User: How can a nanobody hold a site where a small nonpolar patch lies among charges of both signs? The target is a polymerase beta nucleotidyltransferase domain-containing protein from Rhodopila globiformis.

Target: MGSSAELLQRFRRDAERLYPVRLDRAILFGSRARGDAREDSDWDIALFIADFDRGRESRPLNFLCADYRLRGLKVSAIGLPTNRHGVDPGLLKHIDHDGVSL

Starting nanobody: QVQLVETGGGLVQAGGSLRLSCVASGGSFRIDAVGWFRQAPGKERDFVAGINIVLDATYYQDSVKGRFTISRDNAKNTVYLQMNSLKPEDTAVYYCKAYVKLLDPSGKHISVWGRGTLVTVSS

The two are predicted to dock like this:
């Protein structure tokens, strides 16, 4: 089990370290969550972070994703504020409809 | 082993103030961040305020900005939530959560919750 499940759990823990006490939920969405993914599909993850400023605070998350891609897990993660202000409604619809908590 | 205890809750009239304390004890650890959360009856637990001690940064839910202040003392094992201009809507059980690094060979990080303290704001 050097599996995607183990890497996703580790990703979840590393995200908590980046935004300690502020990470509310980590949600897998998209084709991986629906079960219709191809082998080369990304792992789309939404991180709901309290008082999150996407313009100023995304850089550490971007580096974490890059690190996981080098380890063989094609993570495409985006940080979102828990109050959902300024978040694209279409994205929220996908997350709410298909999302699976990590 | 690591335990958090909240104190300072109670009954206060609208417009009043309270200061909550979160004290960490038990074992050998370093506190990296502390958050305050609250849960009103029938609602989910919501983030209120947080402090990242490593970055020396604070964070607040919009509804409490300008009224609540999170801080720590020089001893580093106590974090406070000063709550001013209290409203009946602030009535809830308040919990602290700490993200700590254990000072053992594992170097593991864990999250720990306190038991909560009740704040009641009467109109």
């Amino acid at each position: 089990m050097g599996s995607s499940a183990e890497l996703l759990q580790r990703f979840r823990r590393d995200a908590e370290r980046l935004y300690p006490v502020r990470l509310d939920r980590a949600i897998l969405f998209g084709s991986r969550a629906r079960g219709d993914a191809r082998e080369d599909s990304d792992w789309d993850i939404a991180l709901f972070i309290a008082d999150f400023d996407r313009g100023r605070e995304s850089r550490p998350l971007n580096f974490l994703c890059a690190d996981y891609r080098l380890r063989g897990l094609k993570v495409s993660a985006i940080g979102l504020p828990t109050n959902r202000h300024g978040v694209d409604p279409g994205l929220l619809k996908h997350i709410d409809h298909d999302g699976v908590s990590l | 082993q690591v335990q958090l205890v909240e104190t300072g809750g109670g009954l206060v009239q609208a417009g009043g103030s309270l200061r909550l304390s979160c004290v960490a004890s038990g074992g050998s650890f370093r506190i990296d961040a502390v958050g305050w959360f609250r849960q009103a009856p029938g609602k989910e637990r919501d983030f209120v305020a947080g402090i990242n001690i490593v970055l020396d940064a604070t964070y607040y839910q919009d509804s409490v900005k300008g009224r609540f202040t999170i801080s720590r003392d020089n001893a580093k094992n106590t974090v406070y939530l000063q709550m001013n201009s209290l409203k009946p809507e602030d009535t809830a059980v308040y919990y602290c959560k700490a993200y700590v690094k254990l000072l053992d060979p594992s170097g593991k990080h864990i999250s720990v919750w306190g038991r909560g303290t009740l704040v009641t704001v009467s109109s």

Model: It has to cover nonpolar atoms while leaving charged groups with water or suitable partners. Every structure and outcome here is computed, not measured. Numbering runs sequentially along each chain, without an antibody scheme.

Initially, the binder's A33 in CDR1 rests on target P20 and V21, its Y59 in CDR2 on target R22 and D51, and its Y99 in CDR3 on target E16, R17 and P20. From the binder's framework, F47 meets target A50, E44 pairs with target R25, and both K65 and the Y60 backbone engage target D51.

User: Does binding get worse or better with Y59K/K97T?

Model: Far worse, the prediction says. Binder Y59 lies against target R22 and D51, while K97 in CDR3 grazes target E16 and V21. The variant has no reliable pose. Losing the flat ring may matter, but this step cannot separate the two changes.

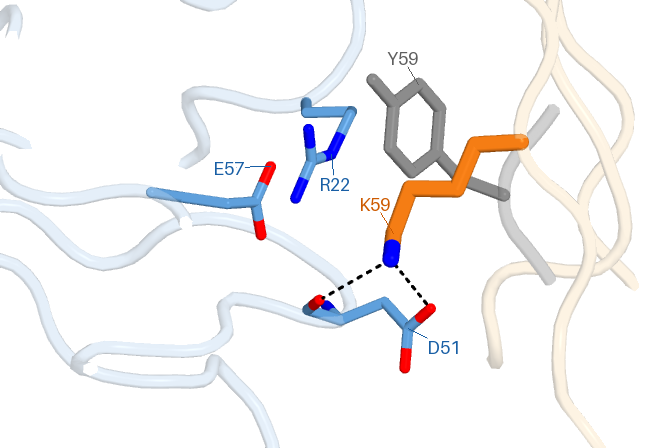
Y59K near target R22, D51 and E57, with the old side chain gray, the new one orange and target residues blue. The close-ups each come from a single predicted structure, whose polar contacts are dashed; only those that persist from model to model count as bonds in the text.

User: What is the net effect of A33Y/Y99K on the starting design?

Model: A large predicted loss in binding. The nanobody sits differently, and its Y33 has no lasting contact where alanine met target P20 and V21. Binder residue 99 leaves target E16, R17 and P20 to touch S101 and hydrogen-bond to the L102 backbone, with its positive charge close to target R12. Crowding at 33 and the lost ring could both contribute.

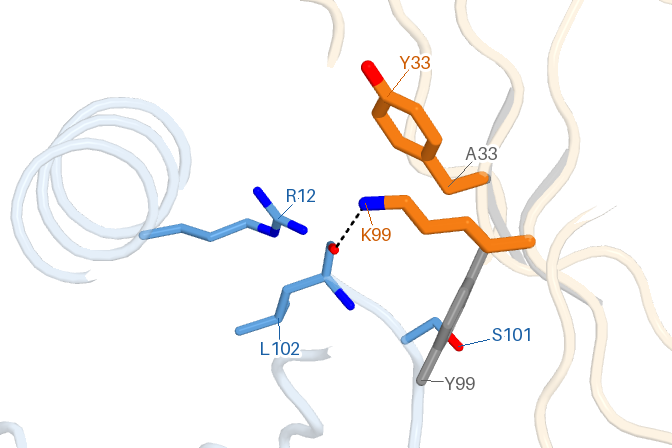
A33Y/Y99K with target R12, S101 and L102, the old binder laid onto the new pose.

User: Your verdict on V34W/Y99E: a help, a hindrance or neither?

Model: A major hindrance in the model. Binder V34 in CDR1 only brushes target V21, whereas Y99 spans target E16, R17 and P20. No dependable pose remains. Tryptophan may disturb the nanobody's own packing, and glutamate may repel target E16.

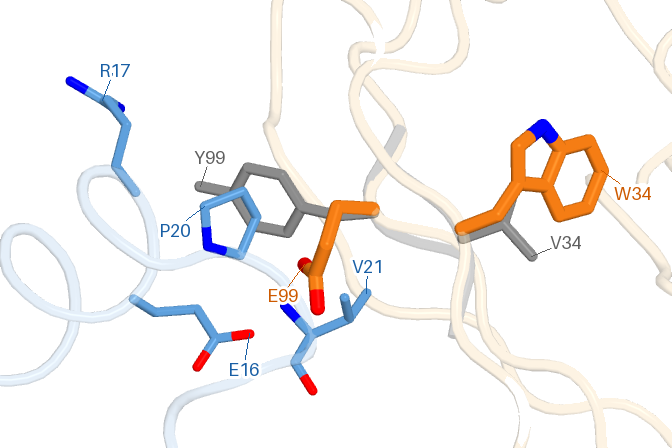
V34W/Y99E laid onto the earlier pose, with target E16, R17, P20 and V21.

User: Is N52K/Y99R worse at binding than the starting design?

Model: Yes, it is predicted to be much worse. Binder N52 in CDR2 lightly touches target P20, which Y99 also covers, and the variant cannot be placed with confidence. Two added positive charges may suit the neighborhood of target P20 and R17 poorly.

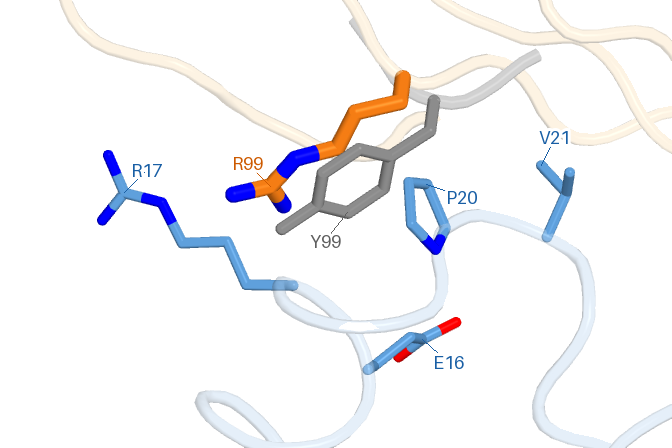
Y99R beside target E16, R17, P20 and V21.

User: Where does I53L/K108V land relative to the starting design?

Model: Above it in predicted binding, so both changes carry forward into the best design so far. Neither binder position, 53 in CDR2 or 108 in CDR3, steadily touches the target before or after, so contacts do not explain the gain.

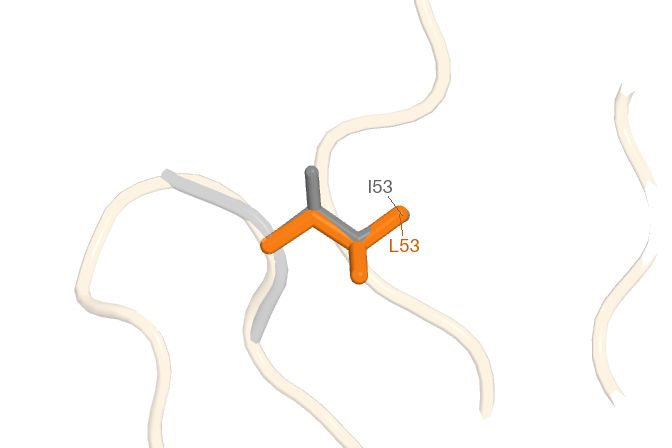
I53L, with no target residue close enough to draw.

User: Would adding R30I/S111N help or hurt?

Model: It is expected to help, and both changes stay. In binder CDR3, S111 hardly reaches target E16, but N111 hydrogen-bonds to it, plausibly because the amide extends farther toward the carboxylate. Binder position 30 in CDR1 has no lasting contact either way, though its contribution cannot be excluded.

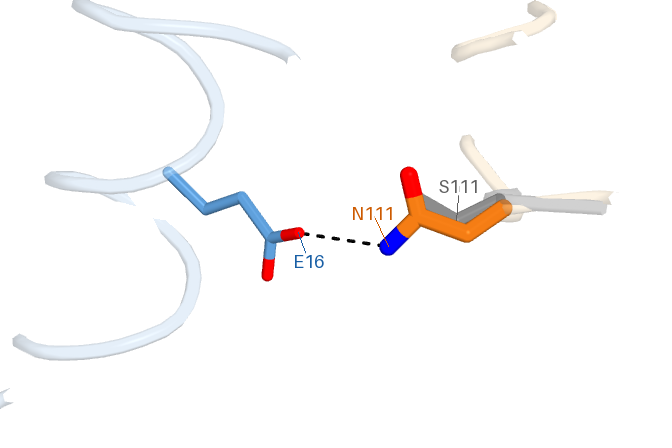
S111N beside target E16.

User: Is binding worse or better with Y99I alone?

Model: Much worse, by prediction. In the best design so far, binder Y99 rests on target R17 and P20; isoleucine leaves no trustworthy pose. This step isolates the position and suggests that hydrophobicity is not enough. A branched side chain lacks the broad face that tyrosine offers to proline and arginine.

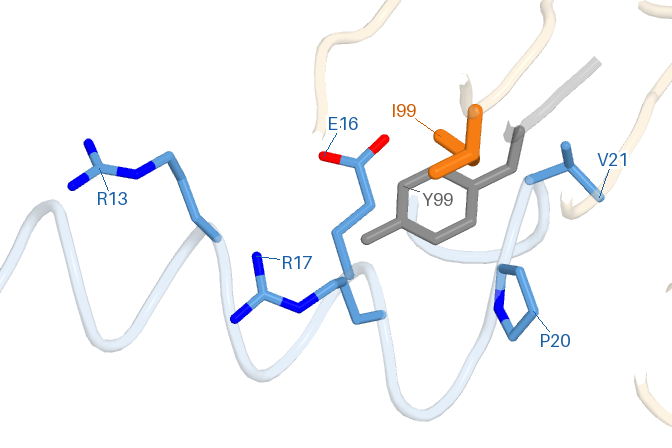
Y99I among target R13, E16, R17, P20 and V21.

User: What is the net effect of H109D?

Model: A net gain in computed binding, and the change is kept. Binder H109 in CDR3 only skims target R17, whereas aspartate forms a salt bridge with it. With nothing else changed, pairing with this helix arginine is the likely reason.

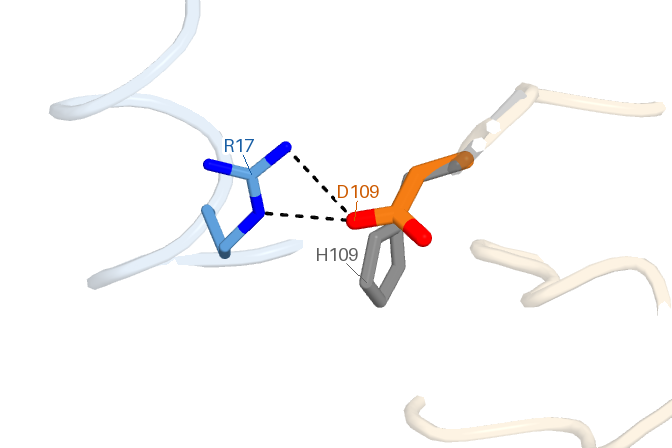
H109D beside target R17.

User: Is following that with D109L a help, a hindrance or neither?

Model: A severe hindrance, as modelled. Leucine resembles aspartate in outline but cannot make the salt bridge to target R17, and no convincing pose emerges. This binder position seems to need more than something to fill the space.

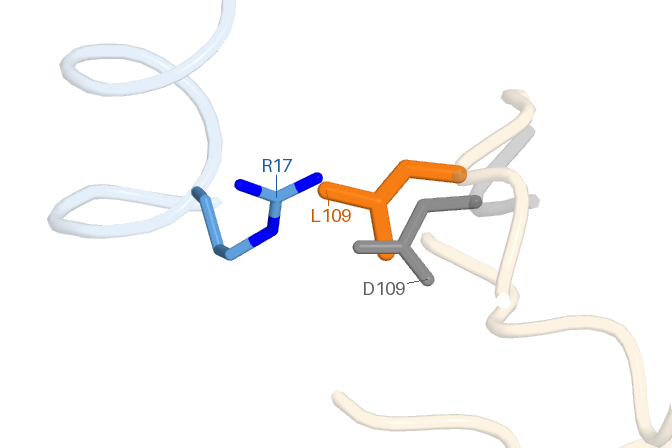
D109L laid onto the earlier pose, beside target R17.

User: Is N52T/Y59F worse than the best design so far?

Model: Yes, far worse in predicted binding. Binder F59 still lies against target R22 and D51, while T52 loses asparagine's faint touch on target P20. These small differences do not explain so large a drop. The missing hydroxyl or an altered CDR2 shape could be responsible.

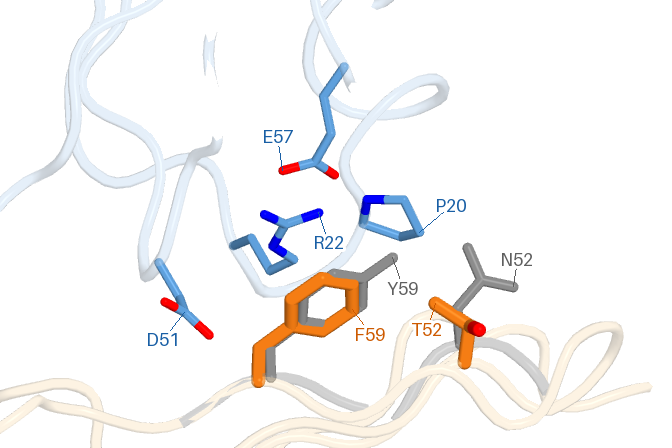
N52T/Y59F with target P20, R22, D51 and E57.

User: Where does Y59D/Y99W land against the best design so far?

Model: Far below it in the predictions. Both binder tyrosines go, one from target R22 and D51, the other from target E16, R17 and P20, and the pose becomes uncertain. Aspartate may repel target D51 and tryptophan may be too bulky, but neither is tested alone.

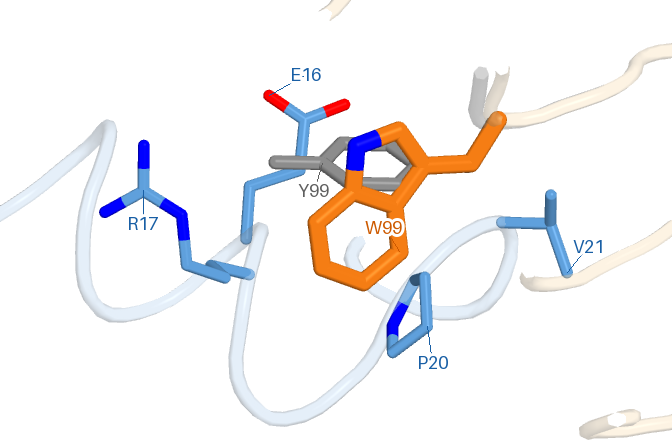
Y99W laid onto the earlier pose, with target E16, R17, P20 and V21.

User: Would G35R/Y59T help or hurt the interaction?

Model: Hurt, and badly, the model suggests. Binder G35 in CDR1 just reaches target V21, and Y59 covers target R22 and D51; the variant has no credible placement. Arginine may not fit where glycine sits, and threonine may be too short to replace the ring.

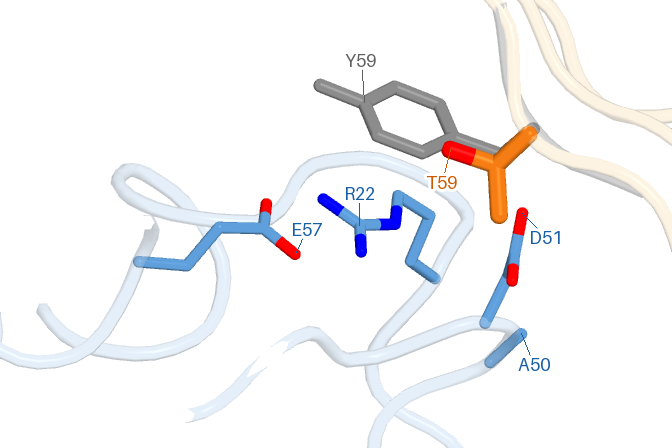
Y59T laid onto the earlier pose, with target R22, A50, D51 and E57.

User: With A33P/Y99V, does binding to the target get worse or better?

Model: Far worse, as computed. Binder A33 and Y99 both meet target P20, and replacing them leaves no reliable pose. Proline may distort CDR1, while valine probably shares isoleucine's shortcoming at 99.

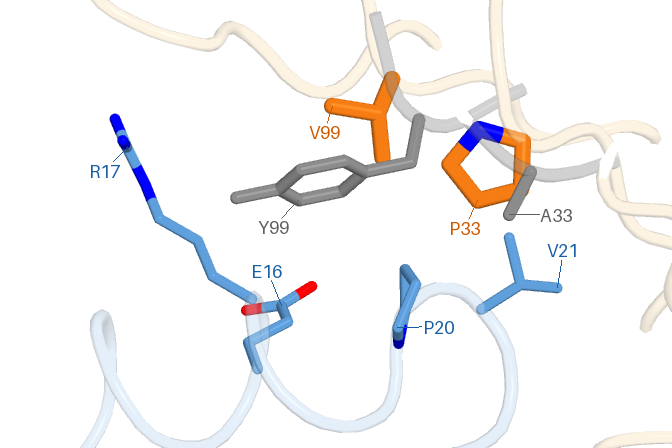
A33P/Y99V near target E16, R17, P20 and V21.

User: What is the net effect of I30R/D109S?

Model: A net loss in predicted binding. The restored binder R30, like isoleucine, makes no steady contact, and S109 gives up the salt bridge to target R17 with nothing in its place. The loss is milder than with D109L, perhaps because a small polar group is easier to accommodate, though the second change clouds that comparison.

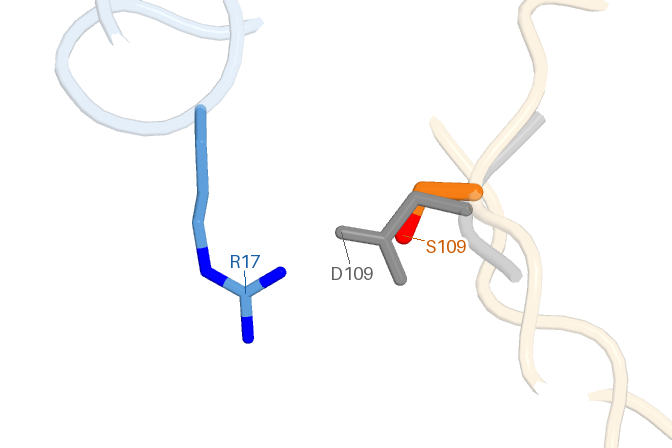
D109S beside target R17.

User: How would you judge A33I/Y99D: help, hindrance or neither?

Model: A large predicted hindrance. Binder A33 fits against target P20 and V21, and Y99 against target E16, R17 and P20, but the variant's position is unresolved. Isoleucine may crowd the target loop, while aspartate removes the ring and could bring negative charge near target E16.

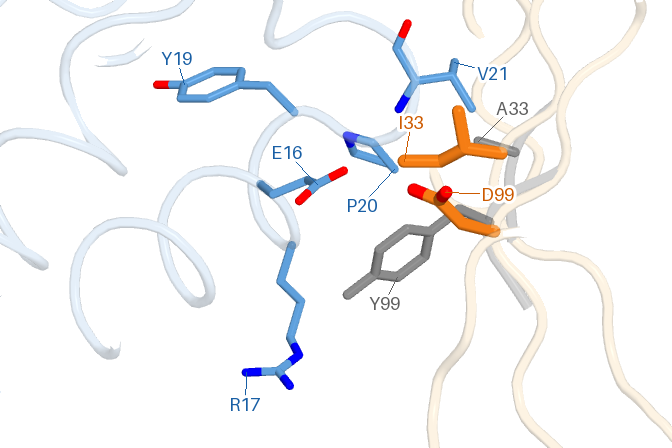
A33I/Y99D laid onto the earlier pose, with target E16, R17, Y19, P20 and V21.

User: Is D109K worse at binding than the best design so far?

Model: Yes, it is expected to be far worse. The binder's acidic partner for target R17 becomes positive, and no dependable pose is found. Repulsion is plausible, although leucine also fares badly without any charge.

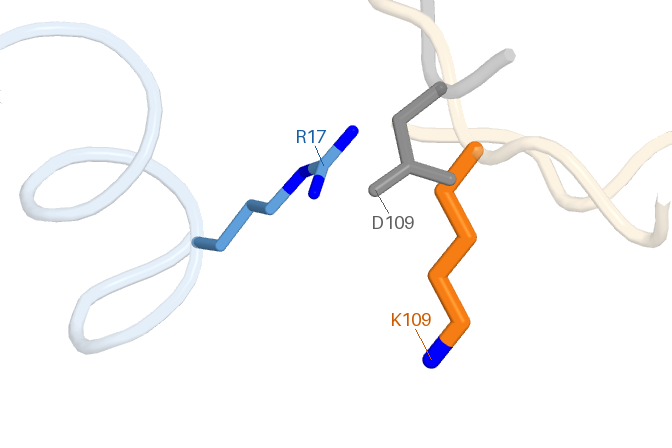
D109K beside target R17.

User: Which design is best overall, and what does this target want from a binder?

Model: The best carries R30I/I53L/K108V/H109D/S111N. Its predicted binding is far better than the starting design's, and its interface is modelled with confidence.

Final nanobody: QVQLVETGGGLVQAGGSLRLSCVASGGSFIIDAVGWFRQAPGKERDFVAGINLVLDATYYQDSVKGRFTISRDNAKNTVYLQMNSLKPEDTAVYYCKAYVKLLDPSGVDINVWGRGTLVTVSS

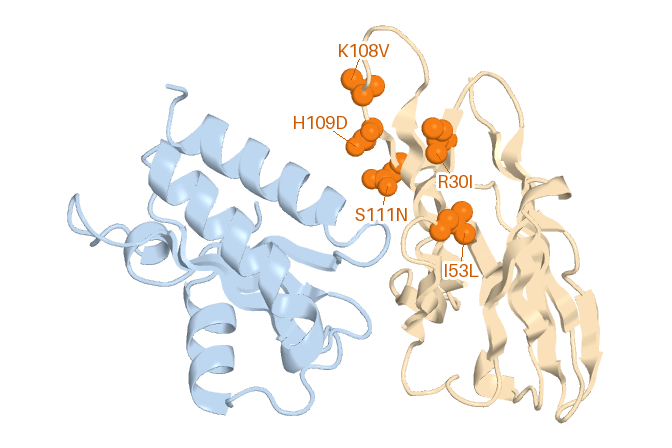
The whole final complex, with the target pale blue, the binder pale orange and side chains that differ from the start as orange spheres.

The predictions favor close packing around target P20 and V21, supplied by the binder's A33, K97 and Y99. Tyrosine is preferred at 99, although only isoleucine is compared with it alone. They also favor small alanine at 33 and tyrosine at 59, against target R22 and D51, on the weaker evidence of paired changes.

Along the target helix, they favor matched polar partners: aspartate at binder 109 for target R17 and, less certainly, asparagine at binder 111 for target E16.

The framework contributes too, though no step tests it. Binder F47 rests on target R22 and A50, while binder K65 and the Y60 backbone hold target D51. Binder D62 hydrogen-bonds to target N83, despite lying near the like charge of target D51.

The predictions argue against replacing either interface tyrosine, 59 or 99, and against leucine or lysine opposite target R17. Added bulk at binder positions 33 to 35 also looks unfavorable, but here it always accompanies a lost tyrosine, so its own cost is unknown.